The target is a plasmid stabilization system protein from Pedobacter.

Target sequence: MEYDAVFSSHVKDELQESYDWYEGKQLGLGERFLTIIERAVSTICRHPAAFSIKLNKFREYPVPKFLYVIIYEIVPDKGGVYILHVFNTYLNPKKK

Starting nanobody sequence: QVQLQESGGGLEQPGGSLRLSCATSGVEFVILAMGWYRQAPGKQRELVATFYNSRIPEYADFVEGRFTISRDNAKNTVYLQMNGLRPEDTAVYYCHARVLVLPNFRPTDYWGQGTQVTVSS

Computed backbone of the complex, before any changes:
């Protein structure tokens, strides 16, 4: 069973910033970044409970080959996954 | 979904100037590219200018340094400053955006309805 993803407004801004950063370094690199995130979200939607809860009901997915993590929670009543953040783990994240 | 609204077209004399603007609105999206195309009567739609999120913009050869594409800090509006207008610039100008509308990661193209630019002789 595959869940549906819903994205927080934070993710839109985070993806835009990362896309701009990678694309600014090299043409096409931003698109490769988005492809890797898409694959990670697809994996989460197929196996939403595969990663342990780190804080309350939030889970962390370490993005392969990039220094990013996806923060998400499962919404079982809706058959959905709520994607809250896409963080760069190498930089000290701006926690609030 | 995503909506593009152009403004700033009109009638101008040769050598004159116009500033086109395009506002985007809609659901959560990531902008991959924004730019301007034009279509004169009896001709195919052609690129005028495009850029990728504050990178160096690309211009069609016929622009010859007369037009400048820009974006304000709000990220939702793109402009085309058109100087040194010529009668051959007469066309309908269309705003274009290539975006991702989350949660879909498939890039999608959106077009405005167009704004008429007329340069009389």
């Amino acid at each position: 069973m595959e869940y549906d993803a819903v994205f927080s407004s934070h993710v839109k801004d985070e993806l835009q910033e990362s896309y701009d950063w990678y694309e600014g370094k090299q043409l096409g690199l931003g698109e490769r970044f988005l492809t890797i995130i898409e694959r990670a979200v697809s994996t989460i939607c197929r196996h939403p409970a595969a990663f342990s809860i780190k804080l309350n009901k939030f889970r962390e997915y370490p993005v392969p080959k990039f220094l990013y993590v996806i923060i998400y929670e499962i919404v079982p009543d809706k058959g959905g996954v709520y994607i809250l953040h896409v963080f760069n783990t190498y930089l000290n994240p701006k926690k609030k | 979904q995503v909506q593009l609204q152009e403004s700033g077209g009109g009638l101008e004399q040769p050598g004159g100037s116009l500033r086109l603007s395009c506002a985007t609105s809609g659901v959560e999206f990531v902008i991959l590219a924004m730019g301007w195309y034009r279509q004169a009567p009896g001709k195919q739609r052609e690129l005028v200018a495009t850029f990728y999120n504050s990178r160096i913009p690309e211009y069609a050869d016929f622009v010859e340094g007369r037009f400048t594409i820009s974006r304000d800090n709000a990220k939702n509006t793109v402009y085309l400053q058109m100087n040194g207008l010529r009668p051959e610039d007469t066309a309908v100008y269309y705003c274009h955006a290539r975006v991702l509308v989350l949660p879909n990661f498939r890039p999608t193209d959106y077009w405005g309805q167009g704004t008429q630019v007329t340069v009389s002789s």

All structures and outcomes here are computed, not measured, and reflect an assessment of the predicted binding interface.

The first trial applies p.Tyr52Val + p.Phe105Tyr to the starting nanobody, which serves as the parent. In CDR2, Tyr52 has no steady target contact, while in CDR3, Phe105 nestles among target Phe7, Leu15, Ile37 and Glu38. Here's what the pair does to this binder: it lowers predicted affinity, so the parent stays. No reliable binding pose emerges, and this trial cannot separate the two effects.

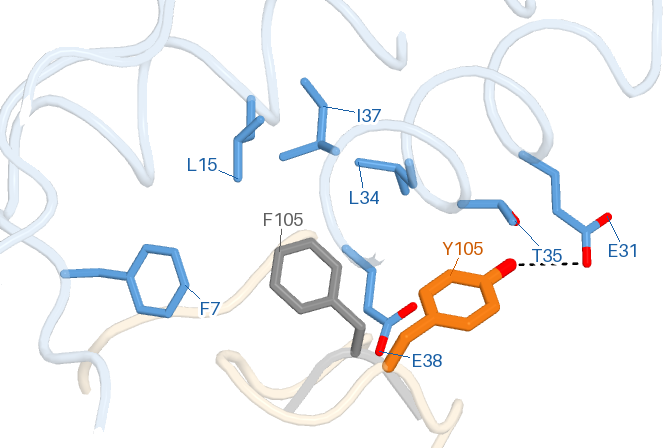
Close-up of p.Phe105Tyr near target Phe7, Leu15, Ile37 and Glu38, with the old side chain gray, the new one orange and target residues blue. Throughout, dashed lines are the polar contacts of just the one model drawn; only those that persist from model to model count as bonds in the text.

Next, p.Arg55Val + p.Leu102Gly is examined. Arg55 in CDR2 hydrogen-bonds to the backbone of target Glu23 and touches Gly24; Leu102 in CDR3 rests against target Phe7, Lys12 and Leu15. Predicted binding is greatly diminished. The variant's placement is uncertain, but valine cannot make arginine's side-chain hydrogen bond and glycine offers little to pack, so either could contribute.

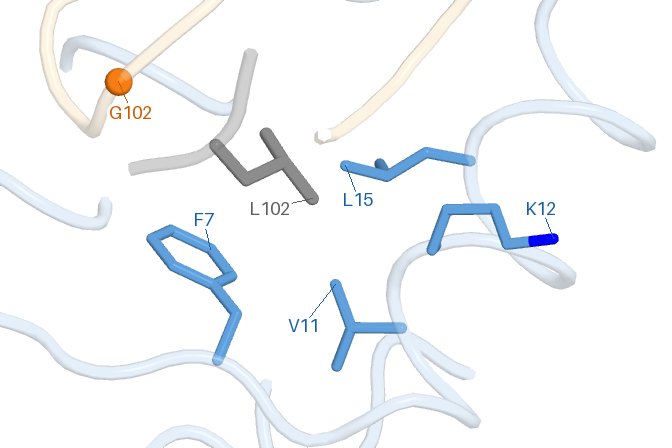
The p.Leu102Gly substitution, overlaid on the parent's pose, with target Phe7, Lys12 and Leu15.

The third trial takes p.Phe105Tyr alone, adding a hydroxyl to the ring that meets target Phe7, Leu15, Ile37 and Glu38. With this substitution, the binder is expected to fall far behind the parent. No dependable pose results; perhaps this parent cannot position the hydroxyl near a polar partner. The first trial's milder loss suggests that Val52 softens the damage.

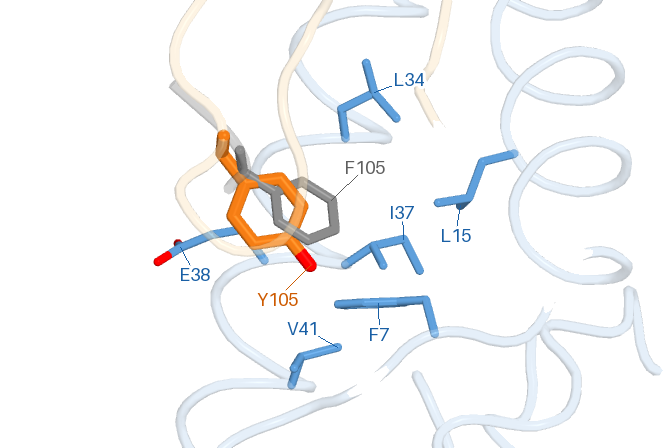
The p.Phe105Tyr substitution among target Phe7, Leu15, Leu34, Ile37 and Glu38.

Then comes p.Phe29Met + p.Ile31Leu + p.Arg55Ile + p.Leu102Arg. In CDR1, Phe29 grazes target Lys12 and Gln16, and Ile31 hydrogen-bonds to that glutamine through its backbone. Arg55 meets target Glu23 and Gly24, and Leu102 meets target Phe7, Lys12 and Leu15. Here's the takeaway: predicted binding deteriorates sharply. The new contacts are unresolved, though a positive charge beside target Lys12 is one plausible cause.

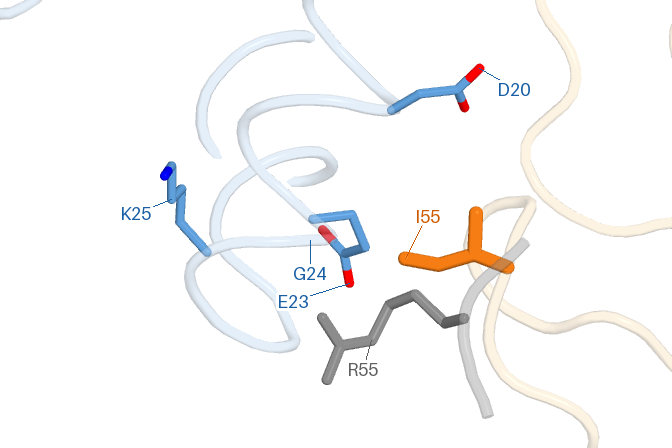
The p.Arg55Ile substitution beside target Asp20, Glu23 and Gly24.

The next trial, p.Val30Ala, shortens a CDR1 side chain that leans on target Gln16. The predicted effect on affinity is strongly detrimental. Losing just two methyl groups leaves no convincing pose, which suggests that valine's branched shape supports the interface or the loop itself.

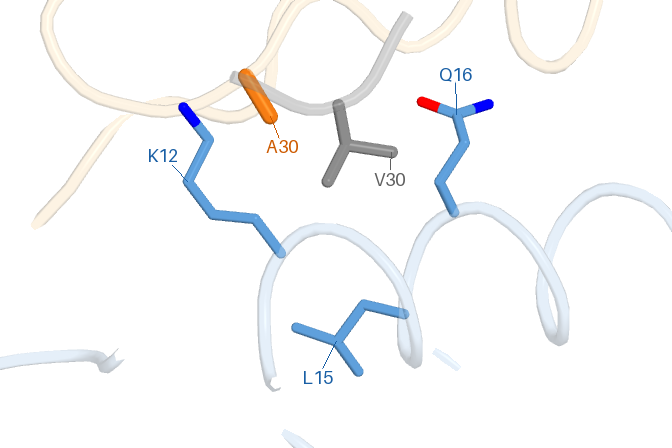
The p.Val30Ala substitution with target Lys12, Leu15 and Gln16.

In p.Ile31Asn + p.Arg55Leu + p.Pro103Tyr + p.Phe105Lys, the first two positions originally hydrogen-bond to target Gln16 and Glu23, respectively, and the last two both touch target Phe7. Here's what the combination does: it greatly lowers modelled affinity. The binder cannot be placed reliably. Burying a charged lysine in the largely nonpolar site of Phe105 would probably be costly.

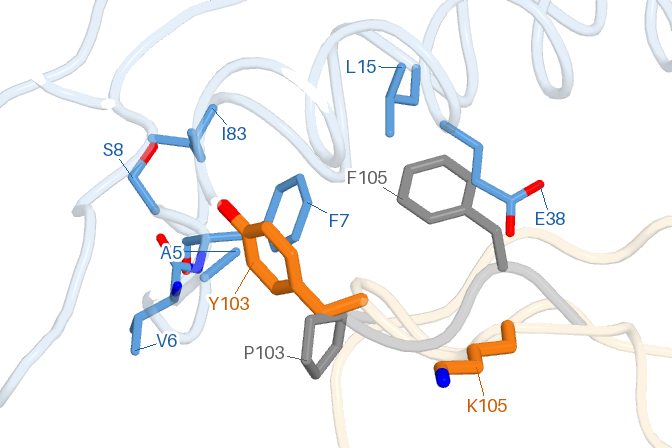
The p.Pro103Tyr + p.Phe105Lys substitutions, overlaid on the parent's pose, near target Phe7, Leu15 and Glu38.

Here p.Arg55Leu + p.Pro103Tyr is examined separately, replacing the arginine against target Glu23 and Gly24 and the proline against target Phe7. Predicted binding is essentially unaffected, and the parent is kept. Tyr103 finds no steady partner and Phe105 loses target Leu15, but Val30 gains it. Leu55 touches target Asp20, which also forms a salt bridge with binder Arg71. Gains seem to offset losses, pointing to Asn31 or Lys105 as the previous trial's problem.

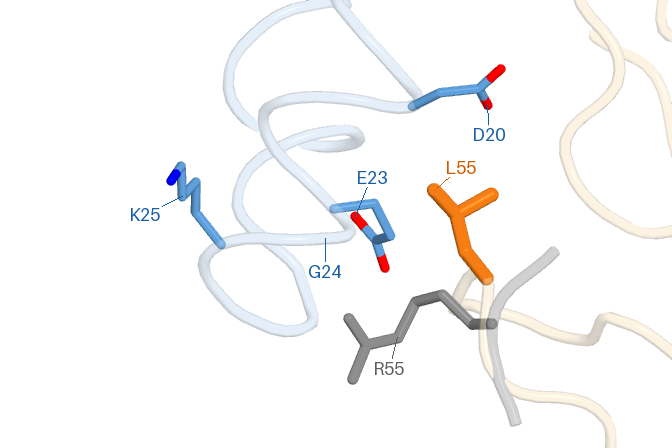
The p.Arg55Leu substitution near target Asp20, Glu23 and Gly24.

The following trial is p.Phe29Thr + p.Val30Pro + p.Leu32Phe + p.Phe105Leu. The three original CDR1 residues lie along target Lys12, Gln16 and Tyr19, while Phe105 sits by target Phe7 and Ile37. As long as this set is included, the binder is predicted to badly underperform the parent. Its pose is undetermined; replacing the sensitive Val30 with backbone-restricting proline may contribute.

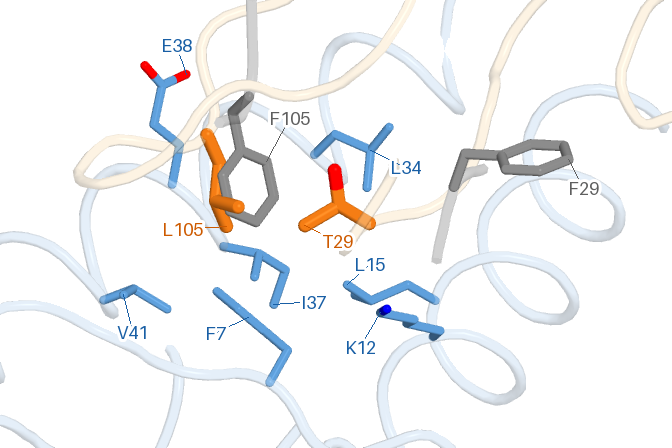
The p.Phe29Thr + p.Phe105Leu substitutions with target Phe7, Lys12, Leu15 and Ile37.

With p.Leu32Tyr + p.Phe105Tyr, tyrosines replace the leucine on target Tyr19 and the phenylalanine among target Phe7, Leu15, Ile37 and Glu38. The takeaway: computed binding deteriorates severely. There is no trustworthy pose, and since Tyr105 alone already causes a large loss in this parent, little can be learned about Tyr32.

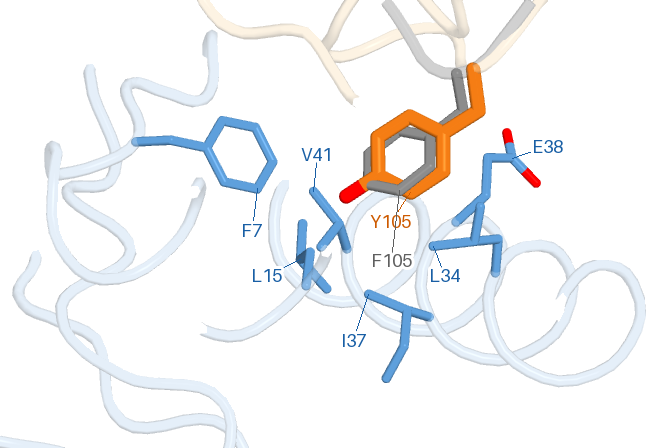
The p.Phe105Tyr substitution beside target Phe7, Leu34, Ile37 and Glu38.

Next is p.Phe29Ser + p.Ile31Val + p.Leu32Asn + p.Phe105Ser, changing CDR1 residues that face target Lys12, Gln16 and Tyr19, plus the CDR3 ring beside target Phe7. The expected effect on affinity is very detrimental. No clear binding mode appears, possibly because three hydrophobic side chains become polar and offer less surface to bury.

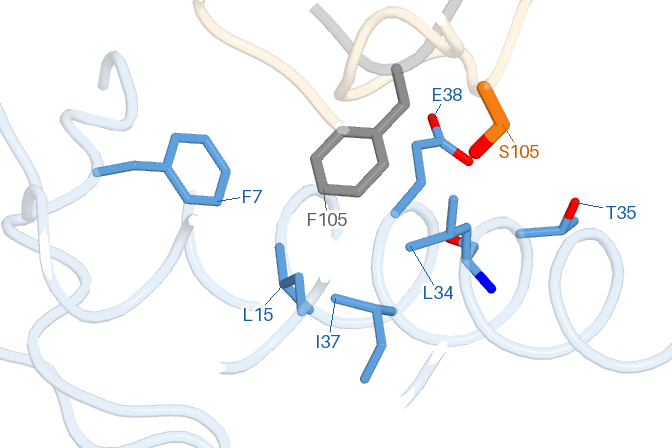
The p.Phe105Ser substitution near target Phe7, Leu15, Ile37 and Glu38.

Another trial combines p.Glu28Asn + p.Leu32Pro + p.Glu58Ile + p.Phe105Trp. Glu28 touches target Lys12, Leu32 touches target Tyr19, Glu58 has no steady partner, and Phe105 adjoins target Phe7 and Ile37. Here's what these substitutions do: they lower predicted affinity steeply. Without a reliable pose the cause is open, though proline could distort CDR1 and tryptophan could be too bulky.

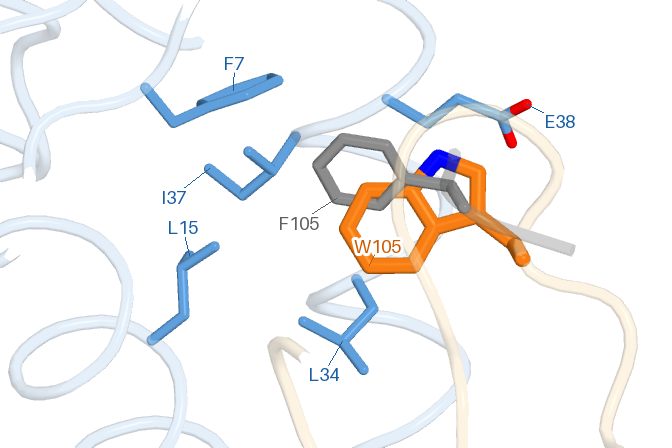
The p.Phe105Trp substitution among target Phe7, Leu15, Leu34 and Ile37.

Now p.Leu100Tyr is examined, at a CDR3 residue resting on target Leu34. Modelled binding is about the same, so the starting design remains the parent. Tyr100 touches that same leucine, suggesting that an aliphatic chain and a ring serve similarly here.

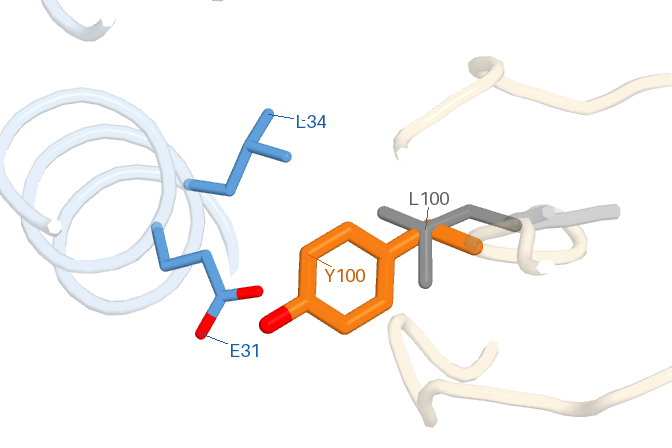
The p.Leu100Tyr substitution with target Glu31 and Leu34.

The next trial, p.Tyr52Val + p.Pro103Glu, replaces a tyrosine with no steady contact and the proline against target Phe7. With both substitutions included, the binder is predicted to outbind the parent, and it becomes the new parent. Neither new residue holds a steady target contact. Instead, binder Phe29, Val30 and Asn53 gain packing against target Lys12, Leu15 and Leu27, respectively, while binder Phe105 loses target Leu15. The benefit seems indirect, perhaps from resettled loops, and cannot be assigned to either substitution alone.

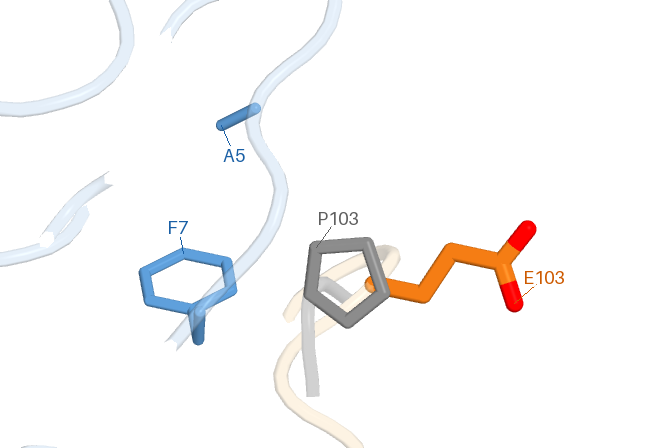
The p.Pro103Glu substitution near target Ala5 and Phe7.

On this parent comes p.Val30Glu + p.Ile31Ser + p.Arg55Lys + p.Leu100Gly. Val30 now contacts target Leu15, Gln16 and Tyr19; Ile31 and Arg55 hydrogen-bond to target Gln16 and Glu23; Leu100 covers target Leu34. Here's the takeaway: predicted binding deteriorates greatly, and the set is dropped. No firm pose emerges. Charge at position 30 and a missing side chain at 100 could each undo hydrophobic packing.

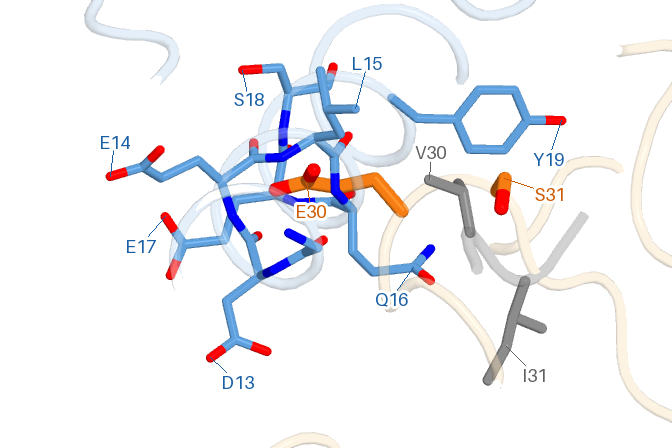
The p.Val30Glu + p.Ile31Ser substitutions, overlaid on the parent's pose, along target Leu15, Gln16 and Tyr19.

Then follows p.Ser54Arg + p.Leu102Ile + p.Phe105Tyr + p.Pro107Phe. Ser54 in CDR2 hydrogen-bonds to target Asp20. In CDR3, Leu102 touches target Phe7 and Leu15, Phe105 touches target Phe7, Ile37 and Glu38, and Pro107 has no steady partner. The predicted effect on affinity is beneficial, and all four are carried forward.

Arg54 forms a salt bridge with target Asp20 and lies against Gln16. Ile102 meets target Phe7 and Lys12, and Phe107 covers target Glu31 and Leu34. Tyr105 keeps the ring's contacts and adds packing on target Leu34 and a hydrogen bond to its backbone. Elsewhere, Arg98 gains a salt bridge with target Glu31 and Leu32 a backbone hydrogen bond to target Tyr19, while Phe29 and Val30 lose their packing on target Lys12 and Tyr19, respectively. Charge pairing and broader packing plausibly explain the gain, though no substitution is isolated. Tyr105, harmful earlier, may be acceptable here because it finds a hydrogen-bond partner.

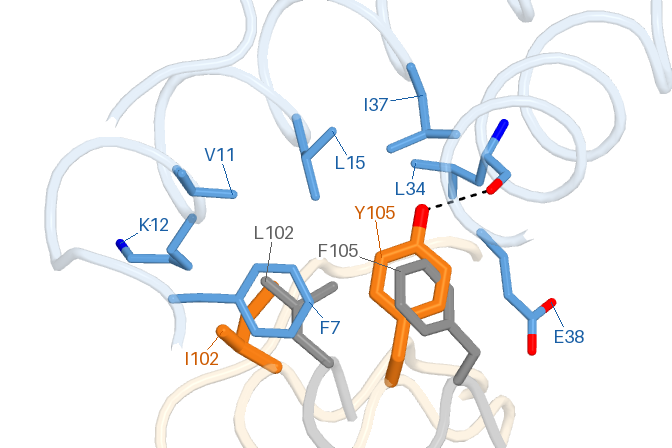
The p.Leu102Ile + p.Phe105Tyr substitutions with target Phe7, Lys12, Leu34, Ile37 and Glu38.

The next trial, p.Ala33Pro, changes a CDR1 residue with no steady target contact. Here's what it does to this binder: it raises predicted affinity, and it joins the parent. Pro33 only brushes target Tyr19, while neighbouring Leu32 trades its backbone hydrogen bond to that tyrosine for packing on target Leu34. Proline probably helps by holding the loop in a suitable shape.

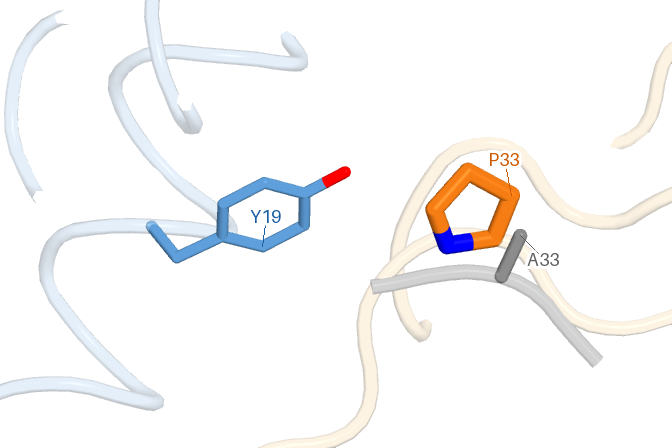
The p.Ala33Pro substitution beside target Tyr19.

Here p.Glu58Lys is examined, reversing the charge of a CDR2 residue without a steady target partner. Predicted binding is virtually unaffected, and the parent stays. Lys58 just grazes target Leu27 and forms no salt bridge with the target, so the position is probably too peripheral for its charge to matter.

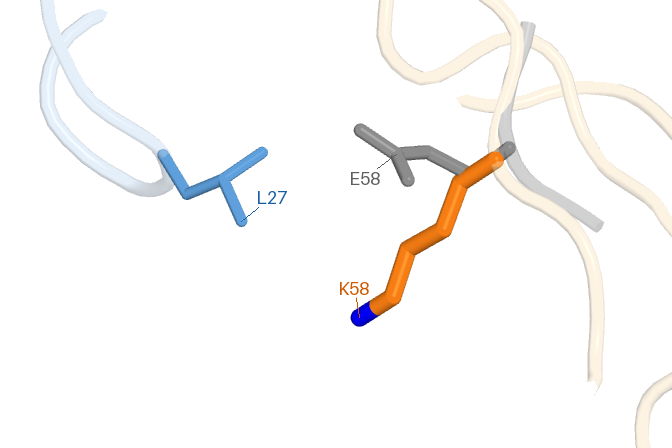
The p.Glu58Lys substitution near target Leu27.

With p.Glu103Met, a nonpolar side chain replaces a CDR3 glutamate that has no lasting target contact. As long as it is included, the binder is expected to underperform the parent, so Glu103 is kept. Met103 makes no steady contact either, leaving the loss unexplained by contacts. An effect on loop shape is possible.

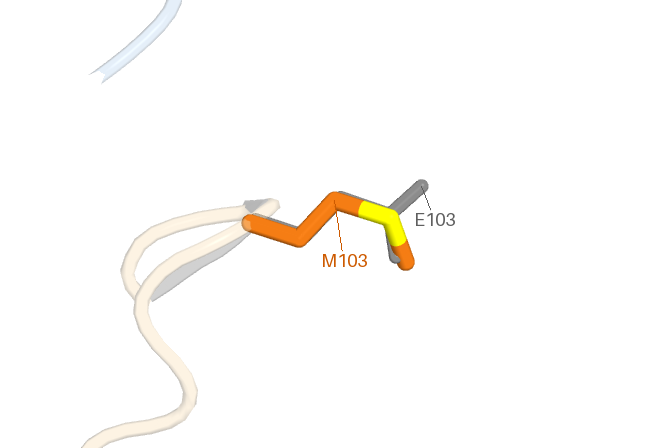
The p.Glu103Met substitution, with no target residue close enough to be drawn.

The best design overall carries p.Ala33Pro + p.Tyr52Val + p.Ser54Arg + p.Leu102Ile + p.Pro103Glu + p.Phe105Tyr + p.Pro107Phe. It is predicted to bind far better than the starting nanobody, through a confidently modelled interface.

Final sequence: QVQLQESGGGLEQPGGSLRLSCATSGVEFVILPMGWYRQAPGKQRELVATFVNRRIPEYADFVEGRFTISRDNAKNTVYLQMNGLRPEDTAVYYCHARVLVIENYRFTDYWGQGTQVTVSS

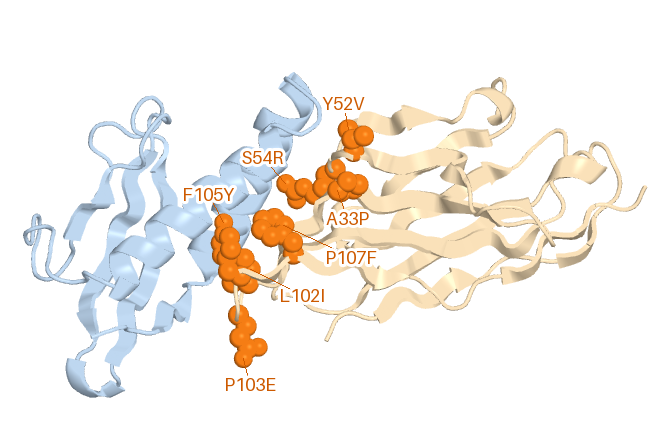
The whole final complex, with the target pale blue, the binder pale orange and side chains that differ from the start as orange spheres.

Against this target, the predictions favor hydrophobic CDR3 side chains over the surface formed by target Phe7, Leu15, Leu34 and Ile37. That means leucine or tyrosine at binder position 100, leucine or isoleucine at 102, and rings at 105 and 107. Phenylalanine suits 105, whereas tyrosine is favored only alongside other substitutions. Around this patch, the best model pairs binder Arg54 and Arg98 with target Asp20 and Glu31.

Along the target helix bearing Gln16, Tyr19 and Asp20, the predictions favor aliphatic packing from binder Val30 and Leu32, backbone hydrogen bonds from Ile31 and Val52, and a polar contact from Asn53. Binder Pro33 and Glu103 are worth keeping despite little or no direct contact, while positions 55 and 58 allow some latitude. The predictions argue against trimming Val30 or placing methionine at 103. Less certainly, since these come only in combinations, they also disfavor glycine or arginine at 102 and small, charged or oversized side chains at 105.